# Changing a minibinder against SufU, design by design

The target is the zinc-dependent sulfurtransferase SufU from Acetobacteraceae.

Target sequence: MAQDDLYRTVVLERARTPRYAGPLAGAQLHGEGSNPLCGDRVKLQAGVDAQGRVTALRHETRGCAICAASADLMAERVAGQDSARISQMHAELVTAVETGIAPEGLGELSVFAPLHRHRSRIRCAMLPWSALIGMLNDDKDR

Starting binder sequence: SKQDAFLEFQMYLFDLYDEYEENGGTEEAFREFMRKALEKAPEIDSALLDVVRELLREYSEEKLYQIMQSEEGFDRFQGLTNEIFERLQ

Predicted structure:
């Protein structure tokens, strides 16, 4: 069960000591997502450059360890990426949590692949991504 | 720290929830869930056991079981675990 051990270790580490929590000075985009059944809430702040790349992402997460870890890993992984690549990563993560097979481009996000055996937990991992996609889509509509 | 204890306990409770579901979500599976949760809490932090007992006096085991059996039972259960952190502080 080495994969499940890595999943647990990374989730606890990132929830305990997030690397991308807090406000972002000069943030240009704000977004949020919530699950009213459990009370999980994610707030996002992002910088965007002239080419549409997310230059930095910070989060404020209140909720379960899985949601908090997912938000922190997401913030690390999407820095420097444009919306098309972010959408691709989101789809790849969905595949990983649904099937257990993580595409190589996910990097550390692949630790969530074990969730395919714990389908009720998938919403926790995906909430930050829903908030991010929503924030980026709202920006395009402006 | 109290946050560290809560995070460790919450992840353990999620594992127990999975066992409960894998065992069919029966009353017997729920009793085993409760036994393991109460056993684990003081191993992590004695304050966790006190908080769990306080919550069980308020909600009862029967109501917790009803919640876990309900539609979206995991999400509702997860919400209850967040109360542990609030009281542990």
């Amino acid at each position: 069960m080495a994969q499940d051990d890595l999943y647990r270790t990374v989730v606890l580490e990132r929830a305990r000591t997030p690397r991308y929590a807090g406000p972002l000075a000069g943030a240009q985009l704000h977004g949020e997502g919530s699950n009213p059944l459990c009370g999980d809430r994610v707030k996002l702040q992002a910088g965007v450059d002239a080419q549409g790349r997310v230059t930095a992402l910070r989060h404020e997460t209140r909720g379960c360890a899985i949601c908090a870890a997912s938000a922190d890993l997401m913030a690390e992984r999407v820095a420097g990426q444009d919306s098309a690549r972010i959408s691709q990563m989101h789809a790849e993560l969905v595949t990983a949590v649904e099937t257990g097979i993580a595409p190589e481009g996910l990097g550390e996000l692949s630790v969530f692949a074990p969730l395919h055996r714990h389908r009720s937990r998938i919403r926790c991992a995906m909430l930050p991504w829903s908030a991010l996609i929503g924030m980026l889509n709202d920006d395009k509509d402006r | 720290s109290k946050q560290d204890a809560f995070l460790e306990f919450q992840m353990y409770l999620f594992d127990l929830y999975d066992e409960y579901e894998e065992n069919g979500g029966t009353e017997e599976a729920f009793r085993e869930f409760m036994r393991k949760a109460l056993e684990k809490a003081p191993e992590i932090d004695s304050a966790l056991l006190d908080v769990v007992r306080e919550l069980l006096r308020e909600y009862s085991e029967e109501k917790l079981y009803q919640i876990m059996q309900s539609e979206e039972g995991f999400d509702r259960f997860q919400g209850l675990t967040n109360e542990i952190f609030e009281r542990l502080q």

All structures and binding effects here are computed, not measured.

## Design 1: Y12D

The binder's Tyr12, on helix 1, has no lasting contact with the target. When you put Y12D into the binder, predicted affinity rises, and this design becomes the incumbent, the best so far and the base for further changes.

The new Asp12 forms a salt bridge with the target's Arg8. The gain likely comes from giving an idle position a negative charge within reach of a positive one.

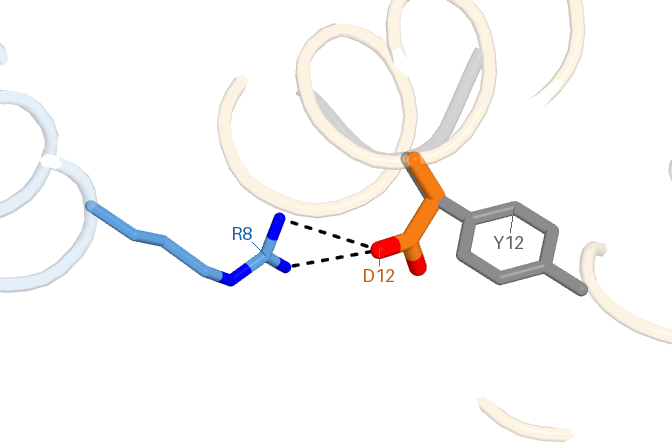
Y12D, with the old side chain in gray, the new one in orange and the target's Arg8 in blue. Only one of the repeated predictions is pictured each time, with dashes for its possible hydrogen bonds; the discussion ignores those that don't recur across predictions.

## Design 2: N82Y

On binder helix 5, Asn82 hydrogen-bonds to the backbone of the target's Cys38. Predicted binding after N82Y is stronger, and the change joins Y12D in the incumbent.

Tyr82 gives up that bond and lies against the target's Arg62 and Gly63, while other binder residues pick up contacts with target Ile66, Ser120 and Cys38. Covering this surface is probably worth more than the hydrogen bond, for which water can compete.

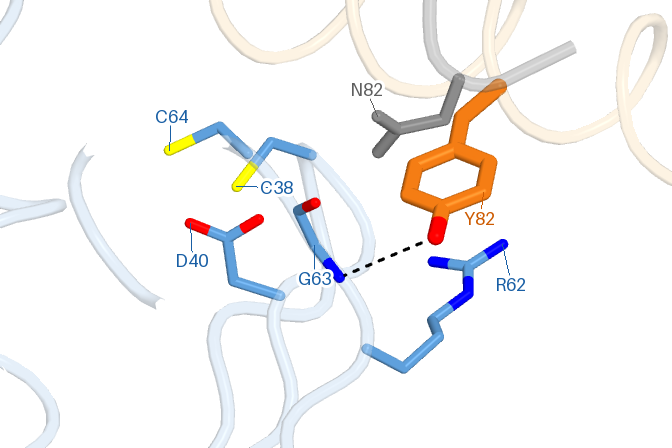
N82Y beside the target's Cys38, Arg62 and Gly63.

## Design 3: L7Y and Y82L

Leu7, on binder helix 1, touches the target's Ala15, Arg16 and Ala65, and binder Tyr82 rests on target Arg62 and Gly63. It seems that L7Y and Y82L, placed in the incumbent, are favorable to predicted binding. Both are carried forward with Y12D.

Binder Tyr7 keeps the leucine's partners and adds target Cys64, while Leu82 settles against target Gly39 and Arg62. The binder's Gln10 also gains a hydrogen bond to the backbone of target Gly63. The larger ring may fill its site better, but neither change can take the credit alone.

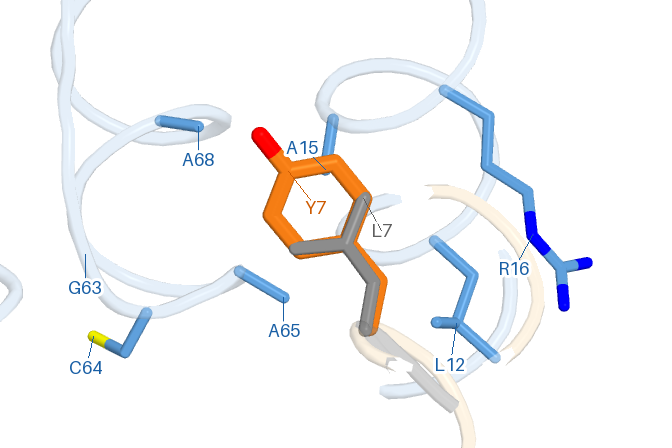
L7Y among the target's Ala15, Arg16, Cys64 and Ala65.

## Design 4: D4Y and D75W

Asp4, on binder helix 1, leans on the target's Arg16 and hydrogen-bonds to it through its own backbone. Asp75, on binder helix 5, hydrogen-bonds to target Asn35, touches Leu37 and Cys38, and forms a salt bridge with Arg123. Here's what D4Y and D75W do to this binder: they lower predicted affinity sharply. The incumbent stays.

Tyr4 touches target Leu12 and Arg16, and Trp75 spreads over target Leu37, Cys38, Ser120, Arg123 and Cys124. Both positions lose their polar bonds, and the rings may be too bulky here. Touching more of the target need not mean fitting it better.

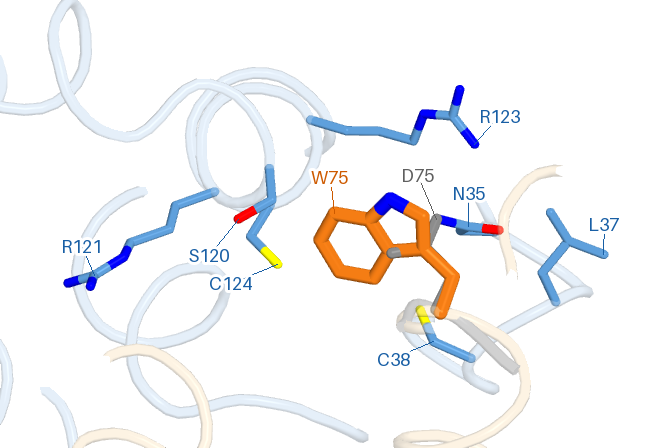
D75W with the target's Asn35, Leu37, Cys38, Ser120, Arg123 and Cys124.

## Design 5: K36R

Lys36 sits on binder helix 2 and makes no persistent contact with the target. For the K36R variant, predicted affinity stays about level with the incumbent, and the change is not kept.

Arg36 finds no partner either, as expected of a conservative swap away from the interface.

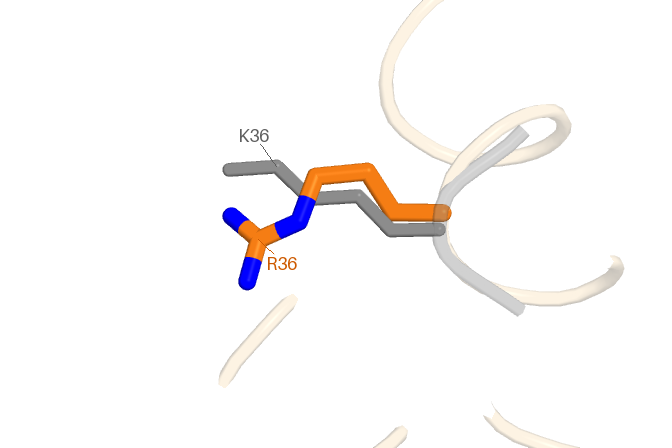
K36R, with no target residue near enough to draw.

## Design 6: D4R

The binder's Asp4 meets target Arg16 through packing and a backbone hydrogen bond. When you put D4R into the binder, predicted affinity roughly holds, and the incumbent keeps Asp4.

Arg4 preserves both interactions and adds a hydrogen bond to the backbone of target Arg16, but it also brings positive charges together. The bond and the repulsion may cancel. Either way, an acid seems unnecessary here.

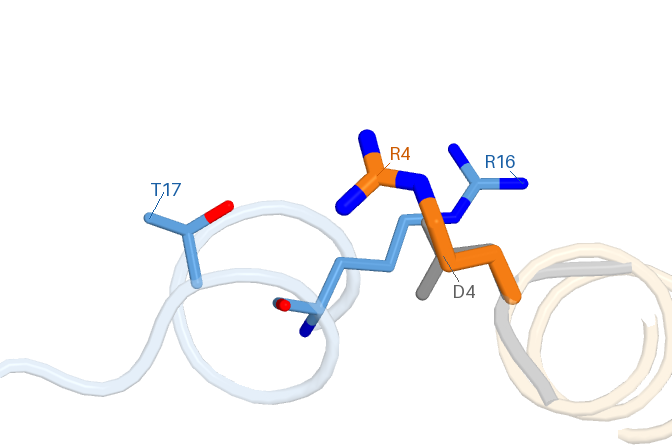
D4R next to the target's Arg16 and Thr17.

## Design 7: D15N and Q78D

Asp15, on binder helix 1, forms salt bridges with the target's Arg8 and Arg121, while Gln78, on binder helix 5, only grazes target Cys38. Predicted binding after D15N and Q78D is much weaker, so both are dropped.

Neutral Asn15 manages only a hydrogen bond to target Arg121. Asp78 touches target Cys38 but sits near the target's negative Asp40. Lost attraction and added repulsion could each explain the fall.

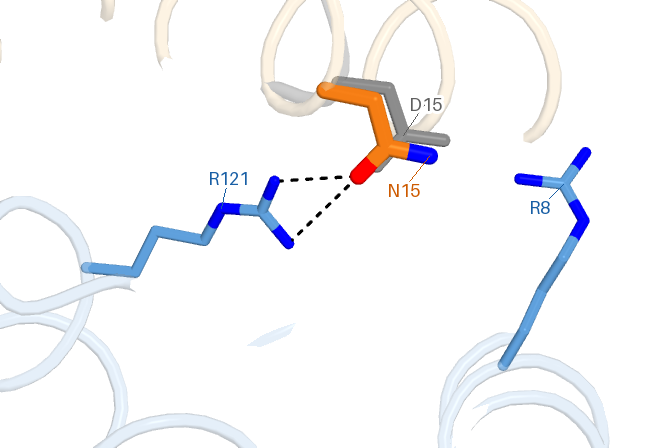
D15N with the target's Arg8 and Arg121.

## Design 8: Y7R and E86K

The binder's Tyr7 lies against target Ala15, Arg16, Cys64 and Ala65, and Glu86, on binder helix 5, forms a salt bridge with target Arg62. It seems that Y7R and E86K together are highly unfavorable to predicted binding. The incumbent stands.

Arg7 hydrogen-bonds to the backbone of target Ala15 but no longer reaches Arg16 or Cys64, and Lys86 has no stable partner. Positive charges probably suit these arginine-bearing sites poorly, and losing the ring may add to the cost.

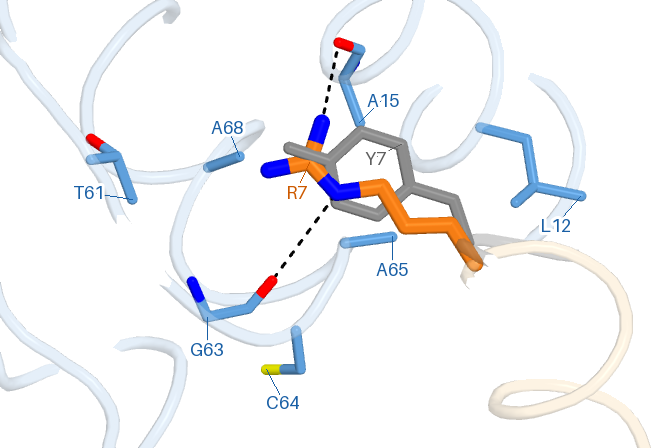
Y7R near the target's Ala15, Cys64 and Ala65.

## Design 9: D12R and L82I

The binder's Asp12 pairs with target Arg8, and binder Leu82 touches target Gly39 and Arg62. For the variant with D12R and L82I, predicted affinity falls far below the incumbent's, and neither change is kept.

Arg12 loses the salt bridge, and Ile82 touches only target Gly63. The binder's Met11 also slips off target Ala65 and Ile66. A penalty for reversing the charge would agree with Design 1, though isoleucine, which branches closer to the backbone, may also fit less well.

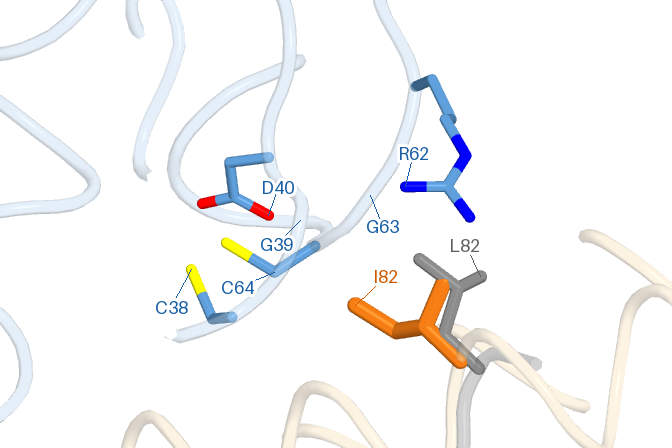
L82I beside the target's Gly39, Arg62 and Gly63.

## Design 10: Y7F and E72G

Binder Tyr7 covers target Ala15, Arg16, Cys64 and Ala65. Glu72, in a binder loop, touches target Leu37 and forms a salt bridge with Arg123. Here's what Y7F and E72G do to this binder: they leave predicted affinity about unchanged. The incumbent remains.

Phe7 keeps the same partners, while Gly72 merely brushes target Leu37. Unless the changes offset each other, both the tyrosine hydroxyl and the loop's salt bridge appear dispensable.

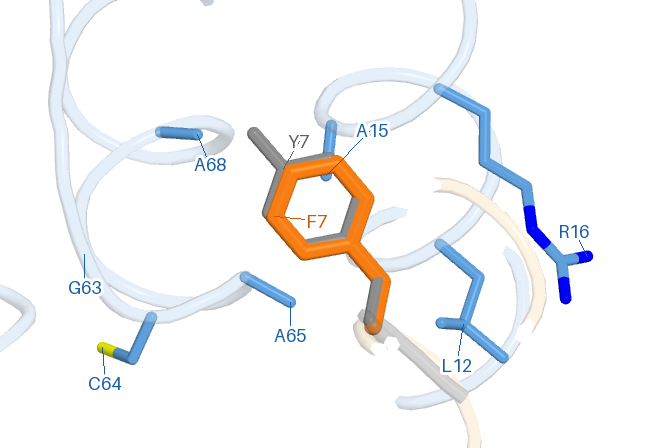
Y7F among the target's Ala15, Arg16, Cys64 and Ala65.

## Design 11: Q10L and E86K

Gln10, on binder helix 1, hydrogen-bonds to the backbone of target Gly63 and Ala65 and touches Cys64. Binder Glu86 pairs with target Arg62. When you put Q10L and E86K into the binder, predicted affinity falls steeply, and the design is set aside.

Neither new residue holds a contact, and the binder shifts on the target. Leucine's side chain cannot hydrogen-bond, so a positioning anchor may be gone. E86K also features in the large loss of Design 8, but neither design isolates it.

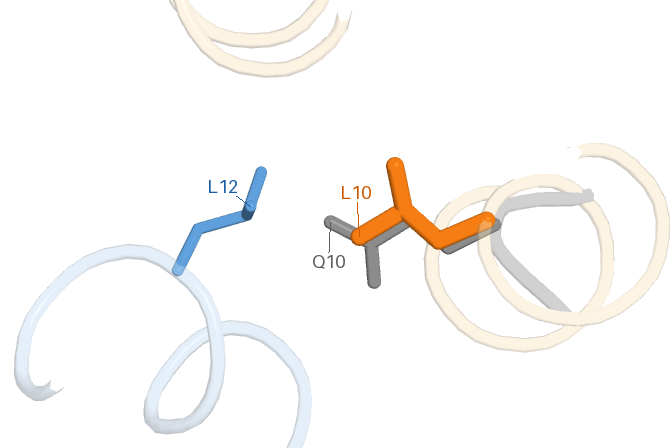
Q10L near the target's Leu12, with the old binder laid onto the new pose.

## Design 12: Y7W and D75L

Binder Tyr7 spans target Ala15, Arg16, Cys64 and Ala65, and binder Asp75 makes polar bonds to target Asn35 and Arg123. Predicted binding after Y7W and D75L is weaker, so the incumbent stays.

Trp7 keeps the ring's contacts and hydrogen-bonds to the backbone of target Gly63, while binder Gln10 loses its own bond there. Leu75 touches target Leu37, Cys38 and Arg123 without polar bonds. Tryptophan may crowd its neighbors, or leucine may be an awkward shape for its site.

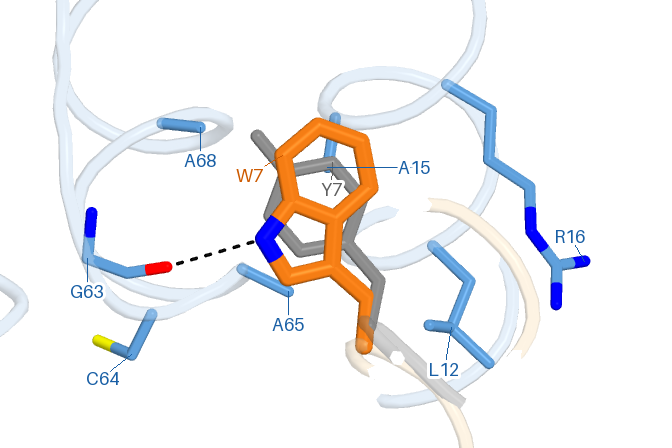
Y7W with the target's Ala15, Arg16, Gly63, Cys64 and Ala65.

## Design 13: D18E

Asp18, on binder helix 1, touches and hydrogen-bonds to the target's His118 and forms a salt bridge with Arg121. It seems that D18E, placed in the incumbent, is largely inconsequential for predicted binding, and Asp18 is retained.

Glu18 reproduces these interactions, although binder Tyr7 and Phe14 lose some contact with the target. The site apparently has room for a longer side chain of the same charge.

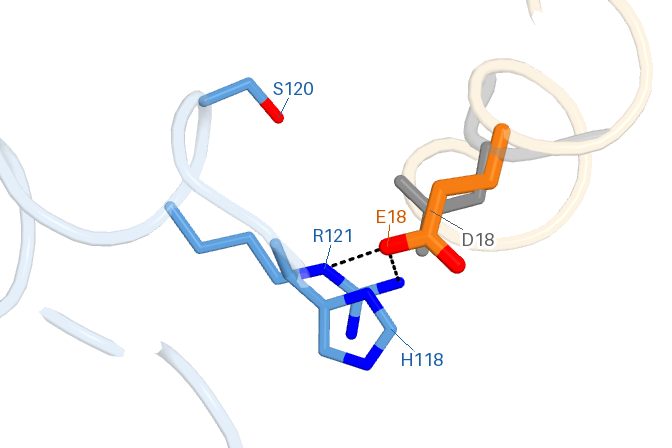
D18E beside the target's His118, Ser120 and Arg121.

## Design 14: D75M

The binder's Asp75 bonds to target Asn35 and Arg123 and rests against Leu37 and Cys38. Here's what D75M does to this binder: it keeps predicted affinity about the same. The change is not adopted.

Met75 loses the polar bonds but lies along target Leu37, Cys38 and Arg123, where flexible, nonpolar packing may make up the difference. Losing this charge is therefore unlikely to be the whole explanation for Designs 4 and 12.

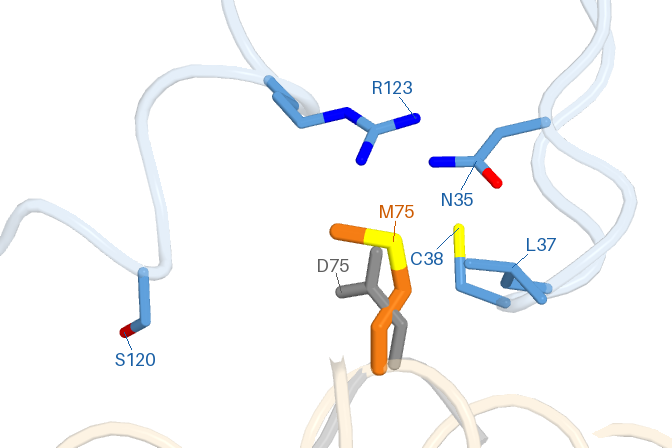
D75M with the target's Asn35, Leu37, Cys38 and Arg123.

## Design 15: Y7D and L82N

Binder Tyr7 contacts target Ala15, Arg16, Cys64 and Ala65, and binder Leu82 contacts target Gly39 and Arg62. For the variant with Y7D and L82N, predicted affinity falls greatly relative to the incumbent, which is kept.

Asp7 reaches only target Ala65, and Asn82 returns to the backbone of target Cys38. Binder Gln10 loses its hydrogen bonds to the target's backbone too. Small polar side chains probably leave both patches poorly covered, in line with Design 2 for position 82.

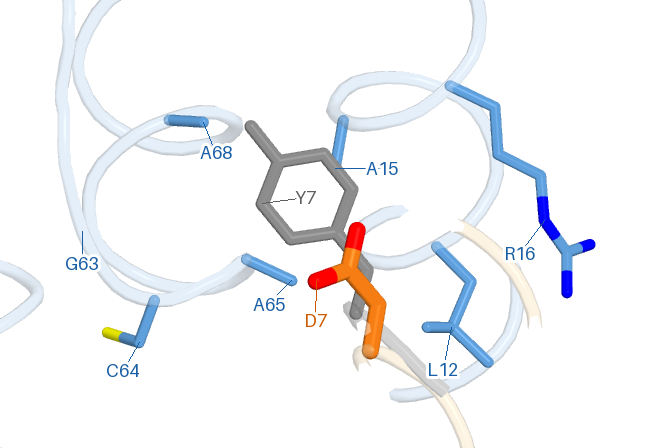
Y7D near the target's Ala15, Arg16, Cys64 and Ala65.

## Design 16: D4G and D75E

Binder Asp4 rests on target Arg16, and binder Asp75 engages target Asn35, Leu37, Cys38 and Arg123. When you put D4G and D75E into the binder, predicted affinity drops heavily, and both are discarded.

Gly4 retains only its backbone hydrogen bond. Glu75 keeps the salt bridge but loses target Asn35 and Cys38, and binder Gln10, Met11 and Leu82 also shed contacts. Glycine may loosen helix 1, or the longer acid may nudge helix 5 out of place.

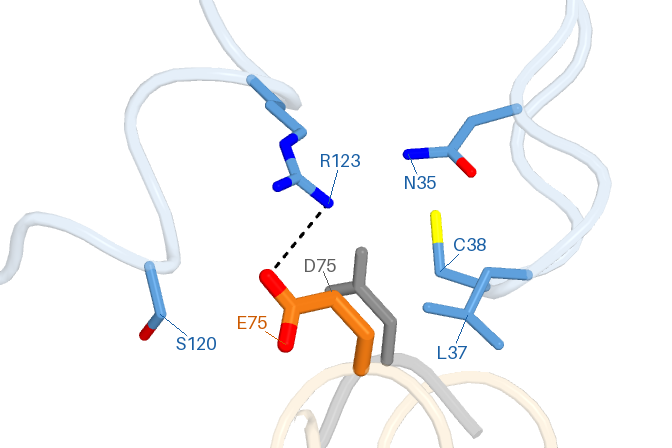
D75E with the target's Asn35, Leu37, Cys38 and Arg123.

## Design 17: M11D and D18K

Met11, on binder helix 1, nestles among the target's Tyr7, Arg8, Val11, Leu12, Ala65 and Ile66. Binder Asp18 bonds to target His118 and Arg121. Predicted binding after M11D and D18K is far weaker, and the incumbent stands.

The variant cannot be placed reliably on the target, so its contacts offer no explanation. On chemical grounds, a charge in a largely hydrophobic pocket and a lysine facing an arginine are both plausible causes.

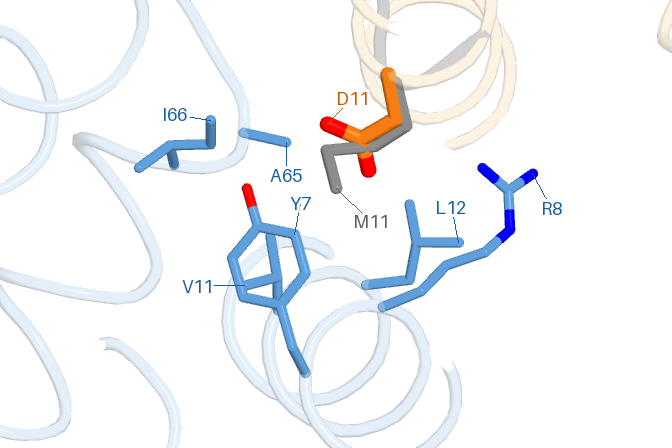
M11D, laid onto the earlier design's pose, among the target's Tyr7, Arg8, Val11, Leu12, Ala65 and Ile66.

## The final design: L7Y, Y12D and N82L

The best overall is Design 3. It is predicted to bind far better than the starting binder, with a confidently modelled interface.

Final binder sequence: SKQDAFYEFQMDLFDLYDEYEENGGTEEAFREFMRKALEKAPEIDSALLDVVRELLREYSEEKLYQIMQSEEGFDRFQGLTLEIFERLQ

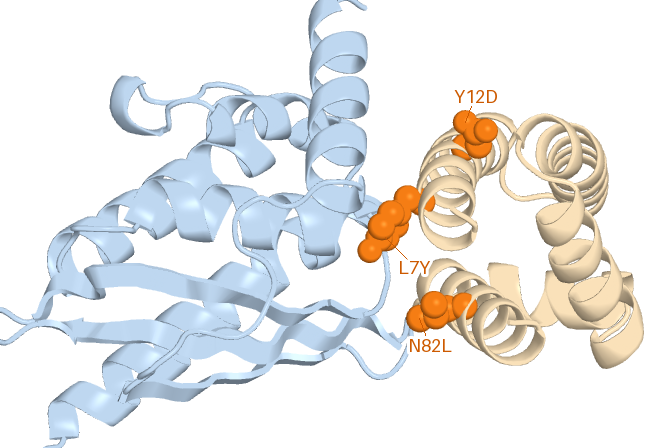
The final complex, with the target in pale blue, the binder in pale orange and the side chains from L7Y, Y12D and N82L as orange spheres.

## What SufU wants from a binder

The predictions favor an interface carried by binder helices 1 and 5. On helix 1, they favor a tyrosine or phenylalanine ring at position 7, Gln10 to hydrogen-bond with the target's backbone at Gly63 and Ala65, and nonpolar Met11 and Phe14 against target Ile66. On helix 5, position 82 suits a side chain that lies against target Arg62, such as leucine or tyrosine, and position 75 accepts aspartate or methionine.

Around this packing, the predictions favor acids facing the target's arginines: binder Asp12 toward Arg8, Asp15 toward Arg8 and Arg121, either acid at 18 toward Arg121, and Glu86 toward Arg62. Only Asp12 has its benefit shown in isolation, and the acids at binder positions 4, 72 and 75 each appear replaceable.

The predictions disfavor designs that remove or reverse the charge at binder positions 12, 15, 18 or 86, put a charge at 7 or 11, make position 10 nonpolar, or place an acid beside target Asp40. Glycine or tyrosine at 4, tryptophan at 7, isoleucine at 82, and tryptophan, leucine or glutamate at 75 also call for caution. All of these warnings come from paired changes, so the share of each remains uncertain.